Designing a minibinder for a GAF domain-containing protein from Chloroflexota

Target sequence: MTVVLERLQPSQLQTAQVDIRVRVTSQVNITPFVARQKVNVLMLDKVGNLLHGGEPEMVLSDRLYWRVPVLLSTPSRGLLGQVGAILVNARTGETVADDTTLQDIADHAQRLFASSAL

Starting binder sequence: QEIEYDPDDFFVFDGEEFREFFRKLGDKKLKGLSDEEIKEAIRKYLKENFTEASERDIDELADLIFEKKDTLFARIIAAKDPDEFYFFKISQ

This is the structural model for those sequences.
């Protein structure tokens, strides 16, 4: 299911509070544990070490996903920060990442690791 | 003692226990094991580390890790210092 929000504002010069209520009926076949671990494997497979999934959150865009933040941490320094996020299809378990997304995560992680080393 | 899942142990794939498991599989047992034996070893490791996970989730994870096993093994061996960031070229 795709949810597209059309223009909801009456004009460009007004602010508004919008109340949107959506009922979604879909199968969630992928648990947050599995979604998180799929991202852990993806990072080690294609990006680098020290990257891991954080706490997944359920998000709705064109369909239902687990959004898994990608975190950089080291054993000696702990969590350094978030460097991106990966969507995991909540029904199929497909990770949504192309090479550009993975490269952006890699670039962010390299900068964050370097800036934290002091 | 029984290994229990701890939510703060989400570093299982970056942890020393996972690295040691894969090193042992790569160095000594994987060369003589069938695909089914390798999958079962992975399933056993996952069950011991994710005691709250369902059998279906464990099976799905085991299939994924088995599919990627050669790449994961190479990456784990290459990342010798657990406090150093090793990035892998994605393309070009």

All structures and outcomes here are computed, not measured.

1. Q: Binder F13 rests on target Q37, N40 and V41, and binder E84 makes a backbone hydrogen bond to target N49. Would F13→Y with E84→M be worth keeping? A: No, predicted binding declines. Y13 only grazes target L44 and N49, and M84 only grazes L50. Losing the original contacts may explain the decline, but either substitution could be responsible.

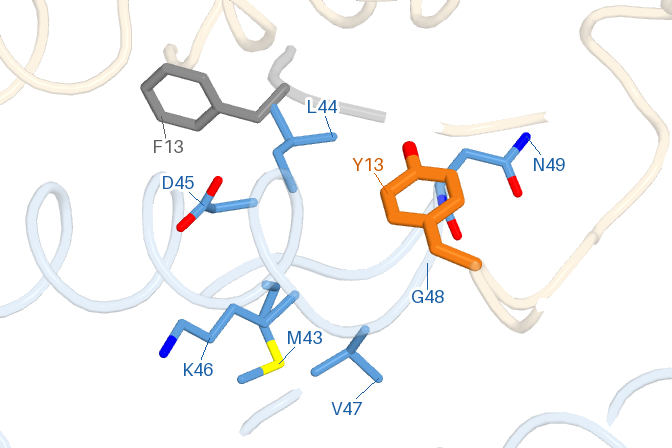
F13→Y near target L44 and N49, with the old binder overlaid on the new pose, the old side chain gray, the new one orange and target residues blue. The close-ups each come from a single predicted structure, whose polar contacts are dashed; the discussion ignores those that don't recur across predictions.

2. Q: Binder V12 has no steady contact, while helix residue T71 lies against target D45. Is predicted binding lower or higher after V12→E and T71→R? A: Neither; it is essentially the same. E12 stays off the target, and R71 forms a salt bridge and a hydrogen bond with D45. Binder R56 loses its bond to target N29, perhaps offsetting them. Neither substitution is kept.

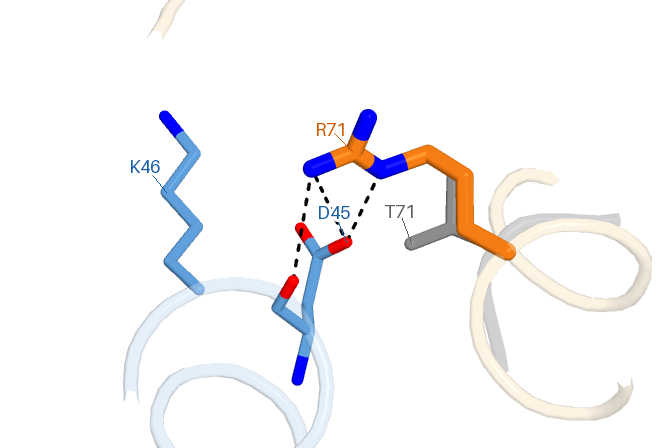
T71→R beside target D45 and K46.

3. Q: Binder G15 makes no lasting contact, while loop residue F85 spreads across target G48 to L51, L72, A109, Q110 and F113. Do G15→S and F85→L raise binding? A: They don't; modelled binding is flat, and the starting binder stays. S15 adds no contact. L85 retains only target L50, A109 and F113, suggesting that these nonpolar partners are the ones that matter.

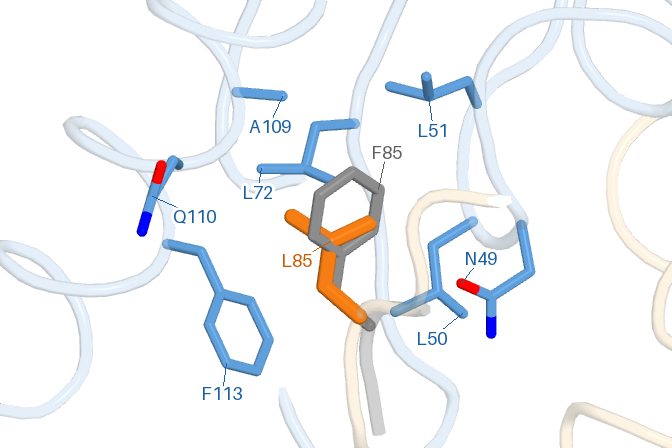
F85→L among target L50, L72, A109 and F113.

4. Q: Binder D14 touches target L50, and binder D83 hydrogen-bonds to target S76. Are D14→A and D83→R worth adopting? A: Not especially; predicted binding barely changes, so both are dropped. A14 leaves the target, and R83 trades its hydrogen bonds for contact with P75. The original loop contacts appear dispensable.

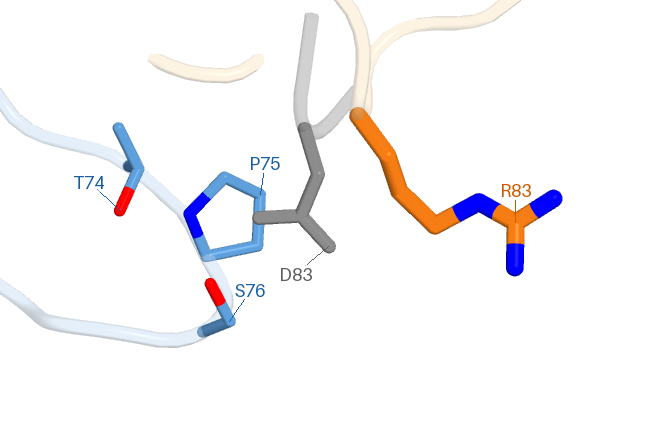
D83→R near target P75 and S76.

5. Q: Binder F85 covers the patch around target L50 and F113, while F87 touches only target Q110. Is binding lower or higher with F85→L and F87→L? A: Higher, by prediction, making this the best design so far. L85 holds target L50, A109 and F113, and L87 reaches A106 as well as Q110. Since design 3 included F85→L without benefit, the gain probably involves L87, whose branched side chain may fit this helix better.

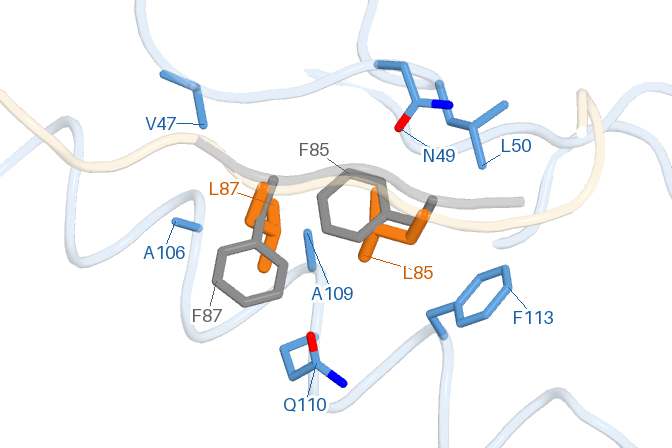
F85→L and F87→L by target L50, A106, A109, Q110 and F113.

6. Q: Binder D57 hydrogen-bonds to target T31 and touches F33 and V34. Binder F88 lies on target L44 and K46 to G48, pairing backbones with V47. Do D57→E and F88→W raise binding? A: They do in the prediction, and both are carried forward. E57 keeps the same contacts. W88 keeps its own and adds a hydrogen bond to the target L44 backbone. Tryptophan's ring NH offers a plausible explanation, though neither substitution is tested alone.

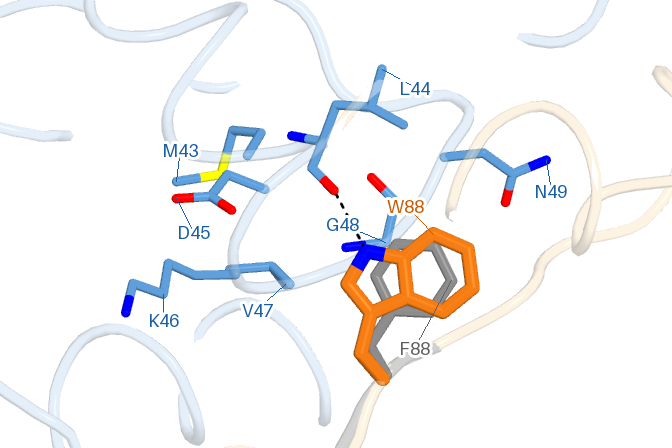
F88→W against target L44, K46, V47 and G48.

7. Q: Binder E60 touches target V34, and binder Y86 bonds to target N49 through its backbone. Would E60→R with Y86→P be worth keeping? A: No, predicted binding falls sharply, and no reliable pose emerges. Proline lacks a backbone NH and could break the pairing with N49, although the charge reversal at position 60 may also contribute.

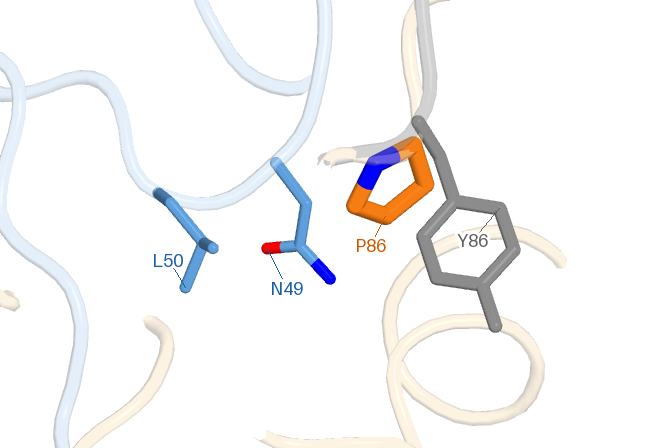
Y86→P with target N49 and L50.

8. Q: Binder E57 hydrogen-bonds to target T31 and touches F33 and V34, while binder K68 touches target V41 and forms a salt bridge with D45. Is predicted binding lower or higher after E57→I and K68→N? A: Lower, so both are discarded. I57 retains only target F33, and N68 only V41. Losing either polar link could account for the decline.

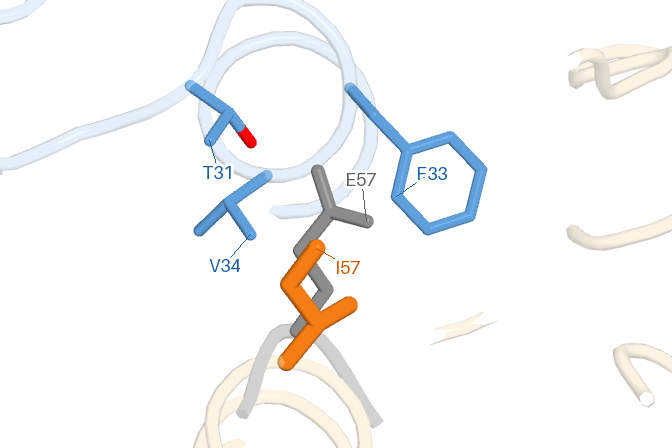
E57→I near target T31, F33 and V34.

9. Q: On the binder's third helix, L61 contacts target F33 and Q37, and T71 contacts target D45. Do L61→S and T71→R raise binding? A: They do, as modelled, giving the best design so far. R71 bonds to target D45 despite the like-charged K46 nearby. S61 retains Q37, while binder F11 gains target F33 and binder L64 gains Q37. T71→R brought no gain in design 2, so the smaller serine may help by letting neighbours settle, though the background also differs.

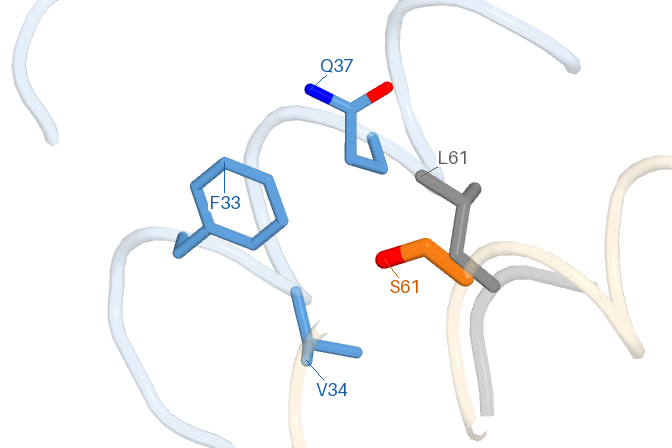
L61→S near target F33, V34 and Q37.

10. Q: Binder F11 lies on target F33, R36 and Q37, and binder Y86 both touches and bonds to target N49. Are F11→D and Y86→V worth adopting? A: No, computed binding declines. D11 exchanges its packing for a hydrogen bond to target N40. V86 preserves the backbone bonds but no longer packs against N49. Losing either aromatic ring's contacts may be the cause.

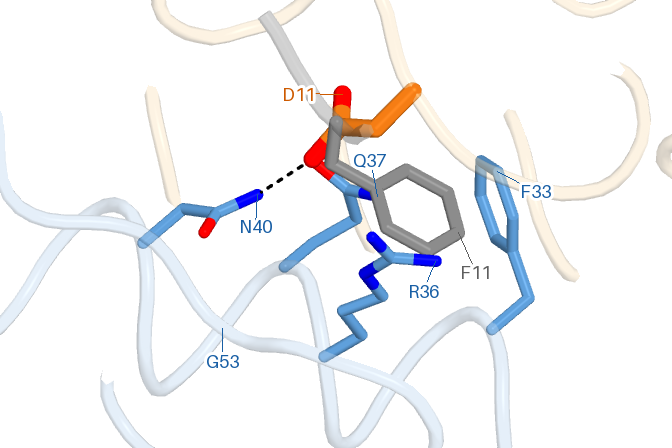
F11→D near target F33, R36, Q37 and N40.

11. Q: Binder E60 touches target V34, and binder L87 now contacts target V47, A106 and Q110. Is binding lower or higher with E60→D and L87→F? A: Lower in the prediction, so neither stays. D60 scarcely reaches V34, and binder F11 loses target F33. F87 adds target A109, yet the result agrees with design 5 in suggesting that leucine fits better. The shorter D60 may share the blame.

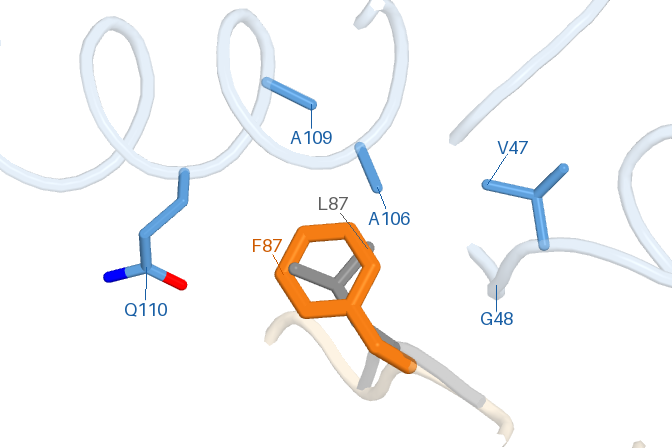
L87→F among target V47, A106, A109 and Q110.

12. Q: Binder F13 rests on target Q37 and N40, while the binder's terminal Q92 brushes target D99. Do F13→N and Q92→E raise binding? A: They don't; predicted binding is level, and neither is kept. N13 leaves the target, and E92 grazes K46. New contacts elsewhere, including binder E16 with target P75 and binder R19 with target L50, may compensate.

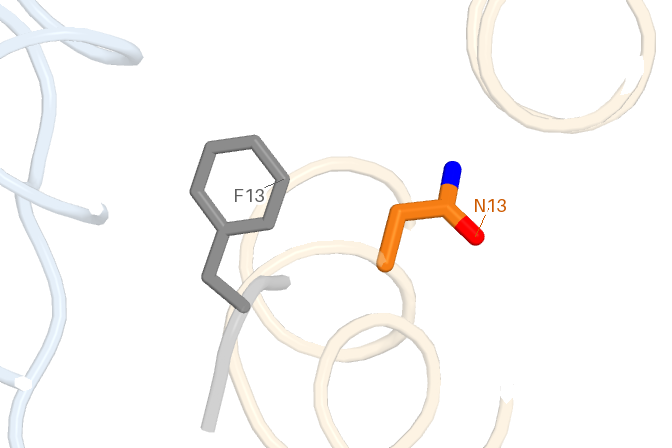
F13→N, with the old binder overlaid on the new pose and no target residue close enough to draw.

13. Q: Binder F10 now only brushes target R36, while binder D14 touches target L50 and bonds to its backbone. Would F10→P with D14→I be worth keeping? A: Not especially; modelled binding hardly moves, so they are dropped. P10 makes no steady contact. I14 lies against target L50, H52 and S73, perhaps making up in packing for the lost hydrogen bond.

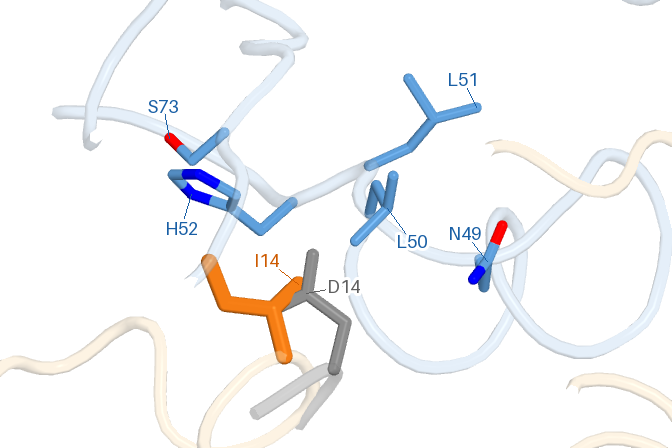
D14→I beside target L50, H52 and S73.

14. Q: Binder F10 grazes target R36, and binder I90 sits against target D99, L102 and Q103. Is predicted binding lower or higher after F10→P and I90→P? A: Neither; it is about the same, and the best design so far stands. P10 is again off the target, and P90 only brushes Q103. Packing by the binder's tail seems to contribute little.

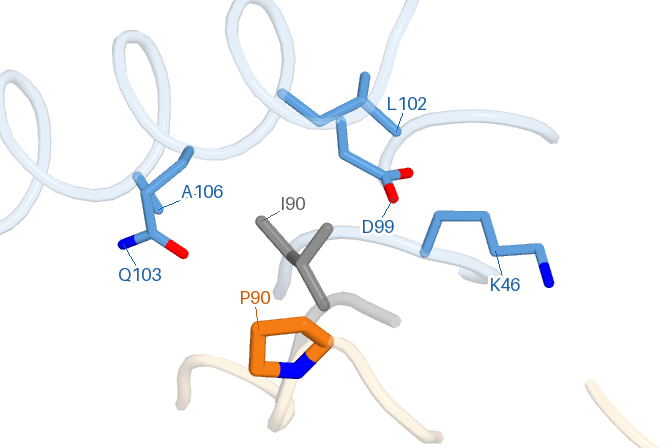
I90→P near target D99, L102 and Q103.

15. Q: Binder I58 has no steady target contact, while L87 sits against target V47, A106 and Q110. Do I58→M and L87→K raise binding? A: They don't; predicted binding drops steeply, and both are discarded. M58 remains off the target, while K87 keeps A106 and Q110 but loses V47. A charge is probably costly in this largely nonpolar site, though M58 could also disturb the binder's fold.

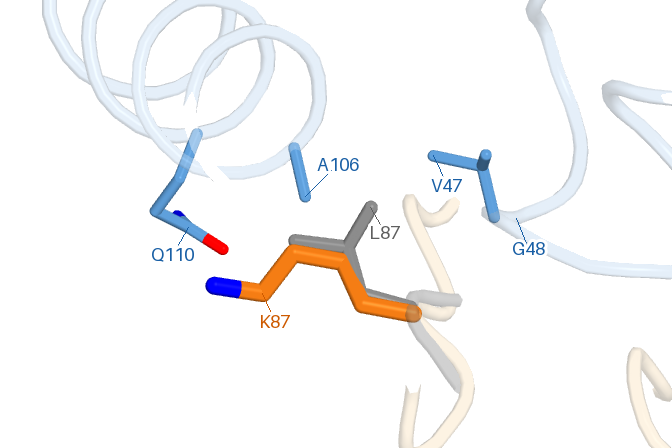
L87→K near target V47, A106 and Q110.

16. Q: Binder L85 contacts target L50, A109 and F113, while W88 bonds to target L44 and V47 and covers K46 and G48. Are L85→Y and W88→V worth adopting? A: No, computed binding declines greatly. Y85 gains target G48 and L72 but loses A109. V88 loses L44 and G48, and several contacts elsewhere weaken. Since phenylalanine is tolerated at 85, removing the large ring at 88 is a likely cause, although tyrosine's hydroxyl may also fit poorly.

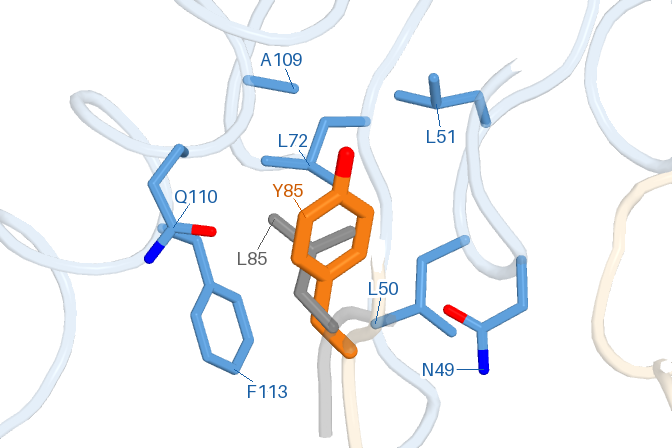
L85→Y among target L50, L72, A109 and F113.

17. Q: Binder F11 lies on target F33, R36 and Q37, and binder D14 bonds to target L50. Is binding lower or higher with F11→E and D14→L? A: Neither; the prediction is essentially unchanged, and neither is kept. E11 leaves the target, L14 touches L50 and H52, and binder I3 gains target L71, L79 and G81. These additions may compensate, so the ring at 11 appears replaceable.

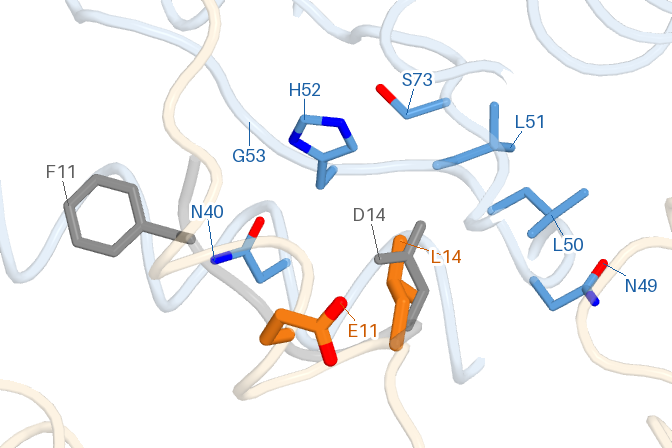
F11→E and D14→L near target N40, L50 and H52.

The best overall is design 9, which carries D57→E, L61→S, T71→R, F85→L, F87→L and F88→W and is predicted to bind far better than the starting binder.

Final sequence: QEIEYDPDDFFVFDGEEFREFFRKLGDKKLKGLSDEEIKEAIRKYLKENFTEASEREIDESADLIFEKKDRLFARIIAAKDPDELYLWKISQ

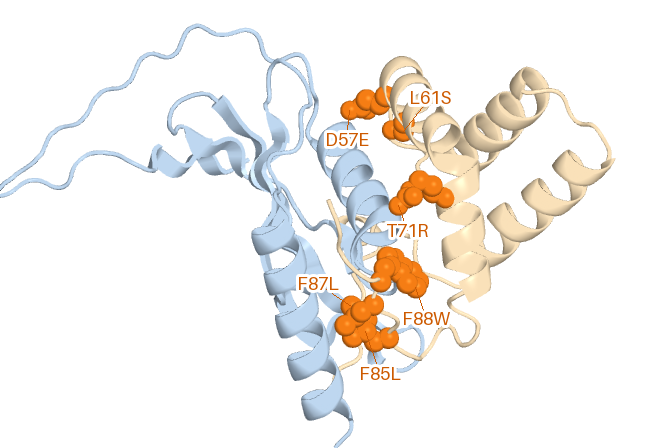
The final complex, with the target pale blue, the binder pale orange and side chains that differ from the start as orange spheres.

What does this target want? The predictions favor a binder loop whose backbone pairs with target V47 and N49. On that loop they favor leucine at 85 against target L50, A109 and F113, tyrosine at 86 against N49, leucine at 87 against V47, A106 and Q110, and tryptophan at 88 over L44 to G48.

On the binder's helix, they favor glutamate at 57 and 60 by target T31 and V34, a small serine at 61, nonpolar L64 and L72 against target V41, and positive K68 and R71 beside target D45. Binder positions 10, 14, 83 and 90 appear tolerant.

The predictions argue most strongly against proline at 86, lysine at 87 and a small side chain at 88, and also against removing the polar links at 57 and 68. Each was tried alongside another substitution, so these individual preferences remain inferences.